How does a protein grip a surface where greasy side chains lie among charged and polar ones? The site here, on holo-[acyl-carrier-protein] synthase from Desulfovibrionales, spreads valines and leucines, aspartates, histidines and backbone groups across strands, loops and helices. A binder has to cover the hydrocarbon while compensating polar groups for the water they lose.

Our binder is a nanobody, with binding loops CDR1, CDR2 and CDR3, and numbering is sequential along each chain. Every structure and outcome is an in silico prediction, with binding judged from a model's interface score and never measured.

The target: MIIGIGTDVVEMDRIASSIRRFGNRFLEKVLTRQERDHLPNHPTAYVAGRFAAKEACVKALGTGFSQGIWFQHIDVVSLDSGQPTIVLHGPALARSTSLDVHGIHISITHGRDIASAMVILEGK

The starting nanobody, our first running best: QVQLQESGGGLVQAGGSLRLSCAASGGTFSSIPMGWFRQAPGKEREFVAASINSGGVTYYADSVRGRFTISRDNAKNTVYLEMNSLKPEDTAVYYCAAPRPNSSLIYYPKHYGFWGQGTQVTVSS

A model of the two together, with the target as the first chain:
């Protein structure tokens, strides 16, 4: 059973600009430590995809970034195959538990100028 | 069919150390999440640690963070749990587990489809 769905689209130029203007302060806001430890040399697509994924995730949770839920509570982790997964922590994990979430599905894609993500929360 | 076998449990004094091993057979484990759980008498099975990928992404329960280290040796299809500074409250049966495909809820036992038989760890005061 699907109990939540979220999608988000973000322009890569806006992410690139935020990185140029704010540097590490922006990265520390949007990315968890685990995600920053794996930054590629050309980070814009990586950051854009994770930004879109986290926005999609909180839309699927039905909260947005509210009720104590923040970017740091959502890890987007690549399996060795390249497939993305989401690991929730803190208030985001608590929200998913209250919704009786049994699975989280994610897809991230990039166009020429955009990144997009979709998150589906699966119940029993 | 995937099979998991824990070893390395035993009796140890408080403040001591143990290393648990989880050997996997019947499948490829080099690129999938692996977890450790524990169950004390009269309590629910609880999350201890997880290794998500070969790139070193790991997660720990707050109660063991800084004391326990999960690692893997993909050549041997083996996952380890190094347990240091052991306390009496760490006494439990320890289980290693592998998730069902497409599970992202690493903290919950119900998202793991493959379990070992468990190994007893007893920490005396």

## Design 1: position 105

Q: What happens with lysine in place of Leu105, in the binder's CDR3?

A: The design ranks lower and is set aside. Leucine lies against the target's Val101, His102 and Ile104. Lysine keeps Ile104 and reaches Gly103 but gives up the other two. A branched hydrocarbon probably fills this spot better than a flexible chain whose charged tip finds no partner.

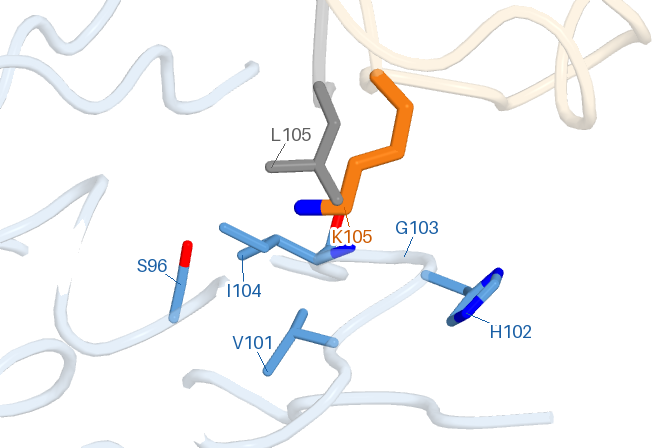
Lysine (orange) in place of Leu105 (gray), with the target's Val101, His102, Gly103 and Ile104 in blue. Here and below, any dashes link polar atoms that lie close in one sampled model; the discussion ignores those that don't recur across predictions.

## Design 2: position 53

Q: How does valine do in place of Asn53, in CDR2?

A: It is predicted to be neutral, and asparagine stays. The hydrogen bond to the backbone of the target's Ser78 gives way to packing on Leu79, and the binder's Ser54 loses its backbone bond to Asp80. The gains and losses apparently cancel.

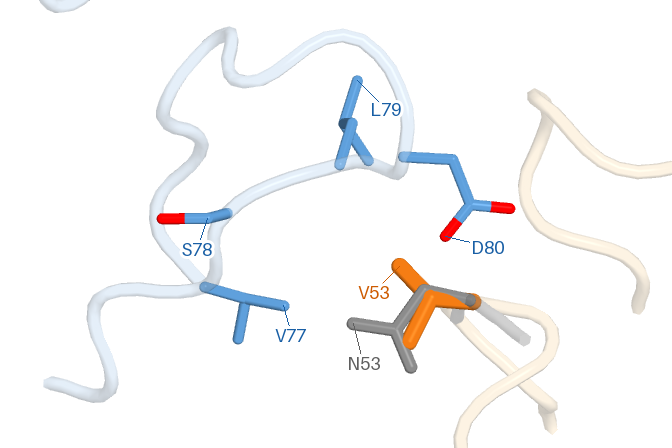
Valine in place of Asn53, beside the target's Ser78, Leu79 and Asp80.

## Design 3: positions 57 and 59

Q: Suppose CDR2 has leucine in place of Val57 and valine in place of Tyr59?

A: This is a poorer predicted binder, and neither substitution is kept. Leu57 retains the target's Val77 and adds Gln34. Tyrosine hydrogen-bonds to the target's Asp75 and covers Asp75, Val87 and His89, whereas valine reaches only Val87. The binder also shifts. Losing the ring is a plausible cause, though the pair cannot be separated.

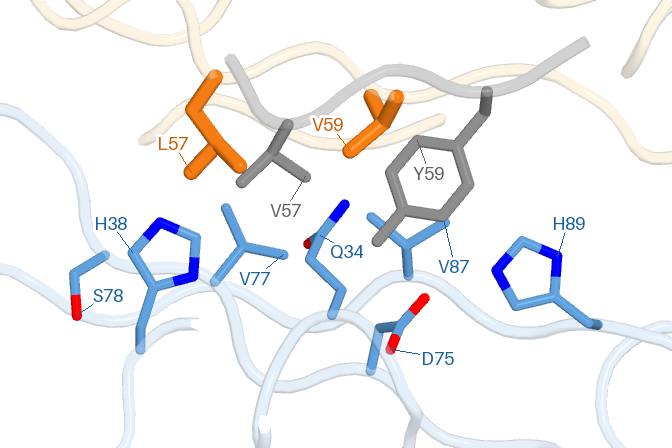
Leucine in place of Val57 and valine in place of Tyr59, near the target's Gln34, Asp75, Val77, Val87 and His89.

## Design 4: position 103

Q: What about threonine in place of Ser103, in CDR3?

A: The design ranks higher and becomes the running best. Serine has no persistent contact, while threonine hydrogen-bonds to the backbone of the target's His102. Both carry a hydroxyl, so threonine's extra methyl may help by holding that group in position.

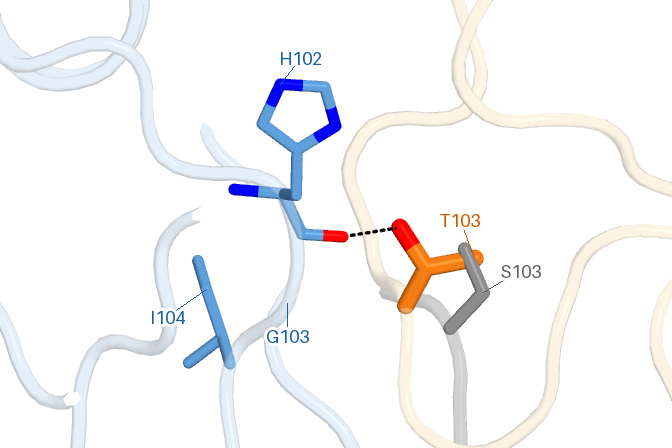
Threonine in place of Ser103, beside the target's His102, Gly103 and Ile104.

## Design 5: positions 52 and 54

Q: How does CDR2 fare with tryptophan in place of Ile52 and histidine in place of Ser54?

A: It is far inferior by the score, and both are dropped. Tryptophan extends isoleucine's contact with the target's Val77 to Leu79, Thr85 and Val87. Histidine keeps a side-chain hydrogen bond to Asp80 but loses serine's backbone bond, and the binder's Asn53 lets go of Ser78. Two bulky rings may push the loop out of register, despite the broader packing.

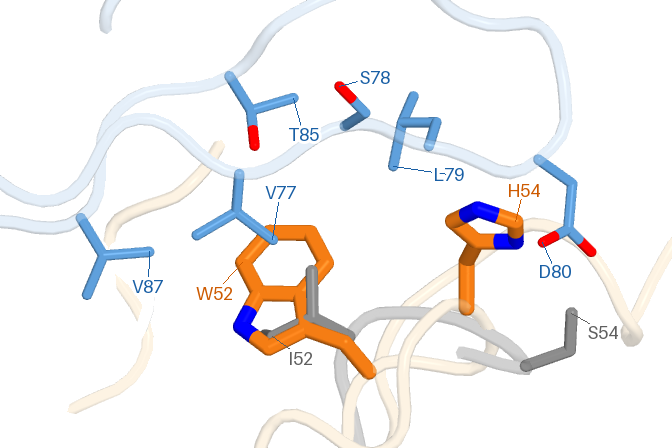
Tryptophan in place of Ile52 and histidine in place of Ser54, with the target's Val77, Leu79, Asp80, Thr85 and Val87.

## Design 6: position 33

Q: And aspartate in place of Pro33, in CDR1?

A: The substitution is predicted to be highly deleterious, so proline remains. Its ring rests on the target's Leu79, whereas aspartate makes no lasting contact, and the binder's Ser54 and Asn102 each lose one. A charge is probably unwelcome beside leucine, and proline's rigidity may matter too.

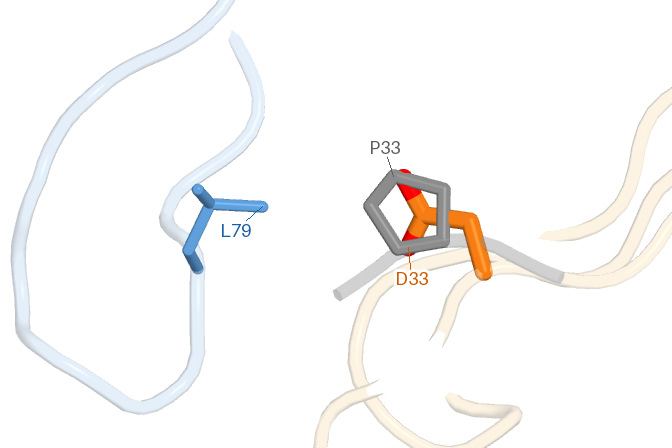
Aspartate in place of Pro33, near the target's Leu79.

## Design 7: position 59

Q: What does leucine do in place of Tyr59?

A: It ranks far lower and is discarded. The model cannot place this binder with confidence, so there are no new contacts to read. Leucine lacks both the hydroxyl that bonds to the target's Asp75 and the flat ring that covers Val87 and His89, and either loss could matter.

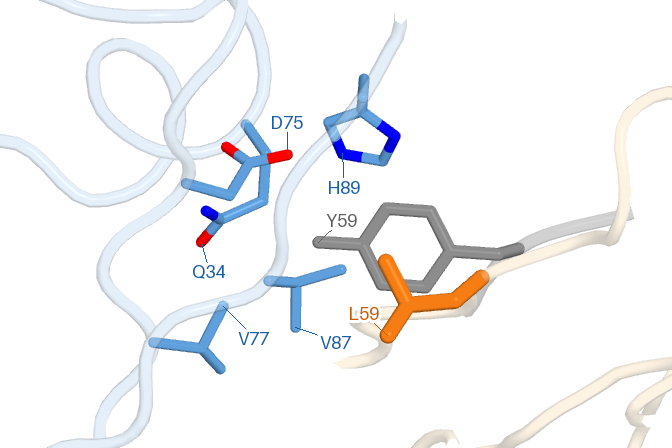
Leucine in place of Tyr59, with the target's Asp75, Val87 and His89.

## Design 8: position 59

Q: What does histidine do in place of Tyr59?

A: It makes a much poorer predicted binder, and tyrosine stays. Histidine touches only the target's Val87, the pose moves, and CDR3 rearranges its contacts. A polar ring alone seems insufficient. All three replacements suggest that this position needs tyrosine's reach, spanning Val87 and His89 while delivering a hydroxyl to Asp75.

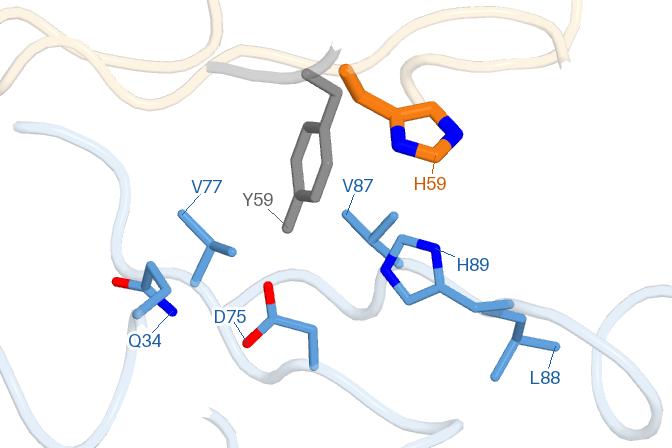
Histidine in place of Tyr59, near the target's Asp75, Val87 and His89.

## Design 9: positions 107 and 108

Q: What if CDR3 carries threonine in place of Tyr107 and glycine in place of Tyr108?

A: The pair is predicted to be harmful and is not kept. Tyr107 hydrogen-bonds to the target's His89 and packs against it and Leu93, while Tyr108 covers Leu93 and bonds to Thr97. Threonine merely grazes Leu93, and glycine holds nothing. Uncovering this helix probably accounts for the loss, though each tyrosine's share is unknown.

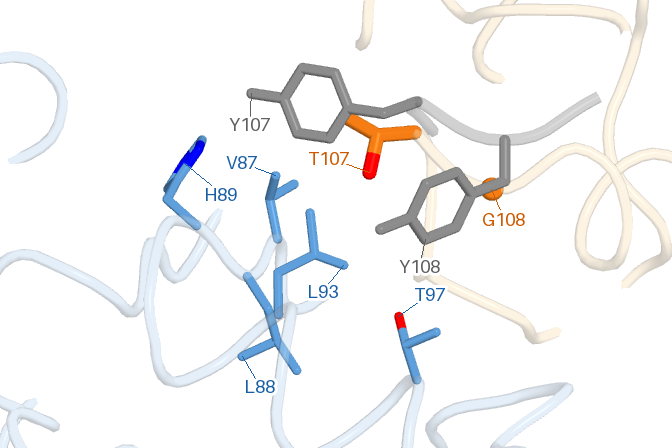
Threonine in place of Tyr107 and glycine in place of Tyr108, facing the target's His89, Leu93 and Thr97.

## Design 10: position 104

Q: How about glycine in place of Ser104, in CDR3?

A: The design is superior by the score and takes over as the running best. Serine bonds to the backbone of the target's Ile86 and packs on Ile86 and Val87. Glycine only skims the strand from Thr85 to Leu88, and the binder's Tyr108 loses its bond to Thr97. These contacts do not explain the gain. Perhaps glycine relieves crowding or backbone strain.

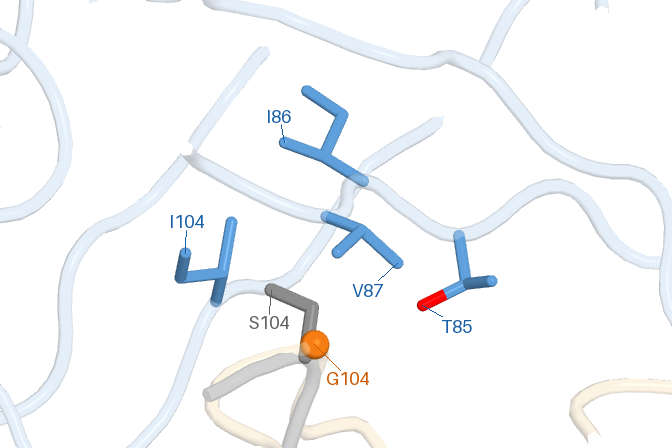
Glycine in place of Ser104, beside the target's Thr85, Ile86 and Val87.

## Design 11: position 111

Q: What follows from threonine in place of His111, in CDR3?

A: The design ranks lower, so histidine is retained. Its ring packs against the target's His102, which the shorter threonine scarcely reaches. The binder's Tyr108 regains its bond to Thr97, but that apparently does not repay the lost packing.

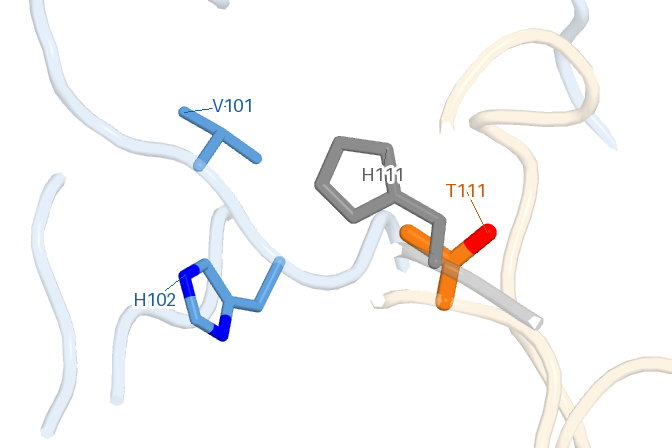
Threonine in place of His111, near the target's Val101 and His102.

## Design 12: positions 52 and 104

Q: What about leucine in place of Ile52, together with leucine in place of Gly104?

A: The combination is predicted to be deleterious and is left behind. Leu52 meets the target's Val77 as isoleucine does, Leu104 packs on Thr85, and new hydrogen bonds appear elsewhere. The contacts therefore offer no explanation. Position 104 may prefer no side chain, but the change of shape at 52 could also be responsible.

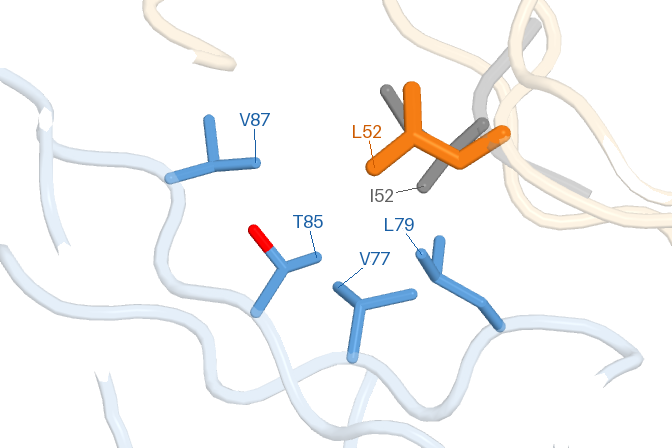
Leucine in place of Ile52, with the target's Val77, Leu79, Thr85 and Val87.

## Design 13: positions 58 and 108

Q: Suppose we put alanine in place of Thr58, in CDR2, and phenylalanine in place of Tyr108?

A: We get a better predicted binder and a new running best. Neither residue at 58 holds a stable contact in this comparison. Tyrosine packs on the target's Leu93, while phenylalanine only brushes Leu93 and Thr97. Shedding a hydroxyl that has lost its partner could help, but the contacts show no clear cause, and neither substitution can take sole credit.

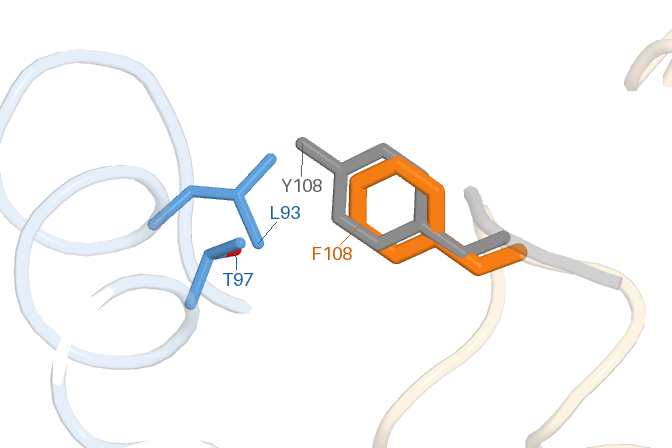
Phenylalanine in place of Tyr108, beside the target's Leu93 and Thr97.

## Design 14: position 53

Q: How does arginine do in place of Asn53?

A: It is inferior by the score, and asparagine stays. Arginine keeps the bond to the target's Ser78 backbone, trades packing on Leu79 for Val77, and forms a salt bridge with Asp80. The contacts alone do not explain the drop. Since compact valine is tolerated, the cost may lie in confining and desolvating a long, charged chain.

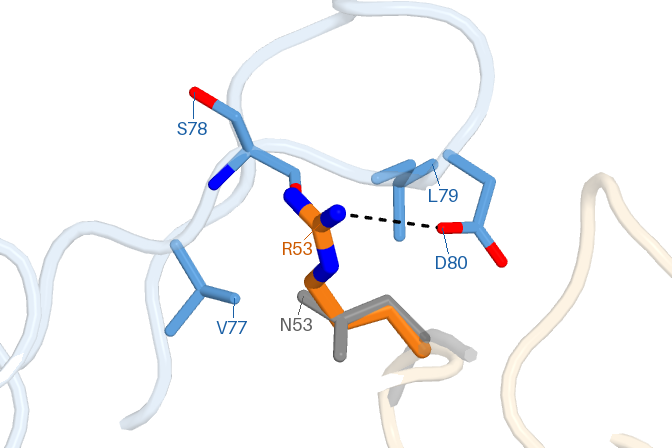
Arginine in place of Asn53, with the target's Val77, Ser78, Leu79 and Asp80.

## Design 15: position 30

Q: And aspartate in place of Ser30, in CDR1?

A: It is predicted to be harmless but no help, so the running best stands. Serine just grazes the target's Asp80, and aspartate grazes Asp80 and Ser81. This position probably stays wet enough for water to screen the like charges.

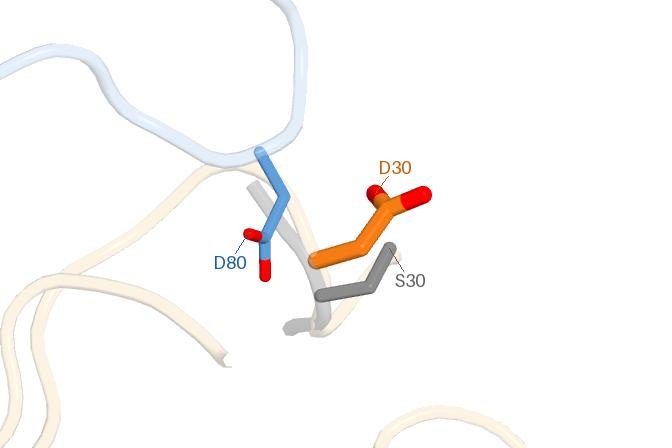
Aspartate in place of Ser30, near the target's Asp80.

## Design 16: position 108

Q: What happens with isoleucine in place of Phe108?

A: The design ranks lower, and phenylalanine is kept. The ring lightly touches the target's Leu93 and Thr97, but isoleucine brushes only Thr97. Both side chains are hydrophobic, so an aromatic ring's reach toward Leu93 is the likelier advantage.

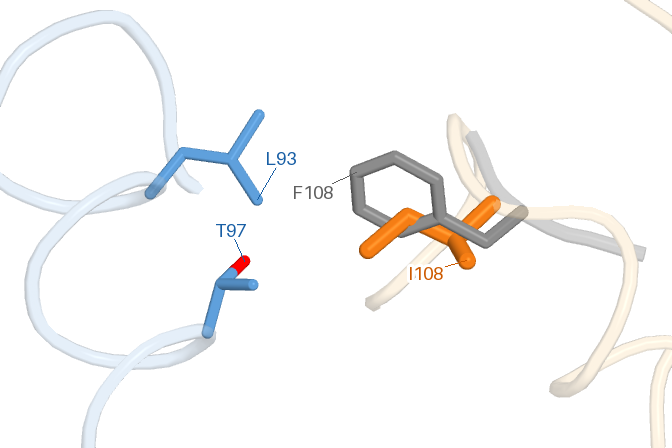
Isoleucine in place of Phe108, facing the target's Leu93 and Thr97.

## Design 17: positions 54 and 111

Q: What about lysine in place of Ser54 and glutamine in place of His111?

A: Together they are predicted to be very harmful, and both are rejected. Lysine keeps the backbone bond to the target's Asp80 but loses serine's side-chain bond and forms no salt bridge. Glutamine leaves the target's His102 and hardly touches Val101. Two separate holds weaken at once, and either could dominate.

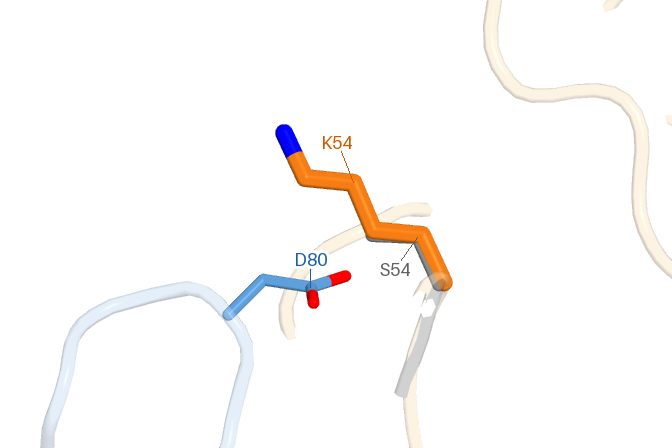
Lysine in place of Ser54, beside the target's Asp80.

## Design 18: positions 31 and 99

Q: What comes of aspartate in place of Ser31, in CDR1, and leucine in place of Pro99, in CDR3?

A: The pair is predicted to be beneficial and becomes the running best. Serine only skirts the target's Leu79 and Ser81. Aspartate packs on both and hydrogen-bonds to the backbones of Asp80 and Ser81 and to the Ser81 side chain. A carboxylate suits a loop offering amide and hydroxyl donors. Neither residue at 99 makes a lasting contact, but leucine could alter CDR3's shape, so the credit stays with the pair.

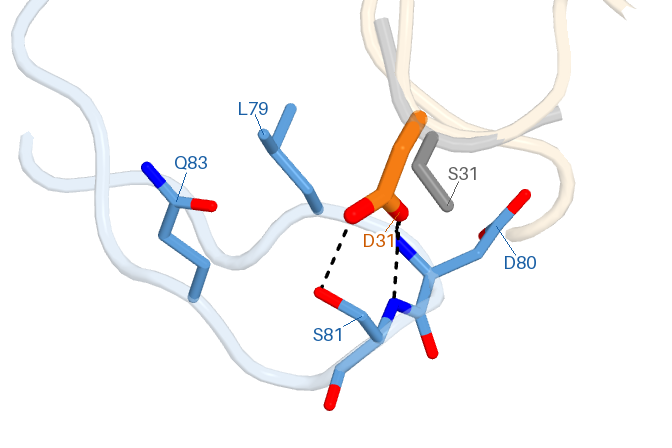
Aspartate in place of Ser31, with the target's Leu79, Asp80 and Ser81.

## The overall best

Design 18 is the overall best, ranking far higher than the start, with a confidently predicted interface. It carries Asp31, Ala58, Leu99, Thr103, Gly104 and Phe108.

Its sequence: QVQLQESGGGLVQAGGSLRLSCAASGGTFSDIPMGWFRQAPGKEREFVAASINSGGVAYYADSVRGRFTISRDNAKNTVYLEMNSLKPEDTAVYYCAALRPNTGLIYFPKHYGFWGQGTQVTVSS

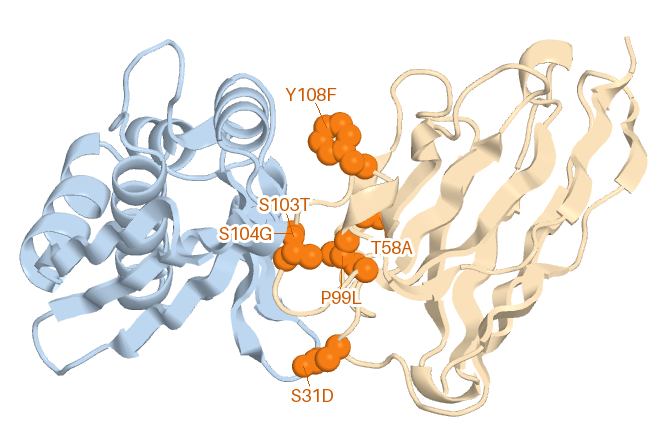
The final complex, with the target pale blue, the binder pale orange and the side chains that differ from the start as orange spheres.

## What this target wants

The predictions favor hydrophobic cover on the target's exposed hydrocarbon: the binder's Pro33 on Leu79, Ile52 and Val57 on Val77, Ile106 on Val87, and Leu105 on Val101 and Ile104. They favor rings at the broader patches, above all Tyr59, which spans Val87 and His89 and bonds to Asp75. Tyr107 and Phe108 cover the target's Leu93, and His111 meets its His102.

Around the target's Ser78 to Ser81, they favor short hydrogen-bonding side chains, namely the binder's Asp31, Asn53 and Ser54, although valine is tolerated at 53. Within CDR3 they prefer glycine at 104 and threonine at 103, though the threonine's hydrogen bond is not evident in the final model. The binder's Lys110 pairs with the target's Asp100, a contact no design tests directly.

The predictions argue against charge at binder positions 33 and 105, against replacing Tyr59, and against stripping the rings from 107, 108 or 111. They also disfavor crowding bulky or long basic side chains into positions 52 to 54, even when these bring extra packing or a salt bridge.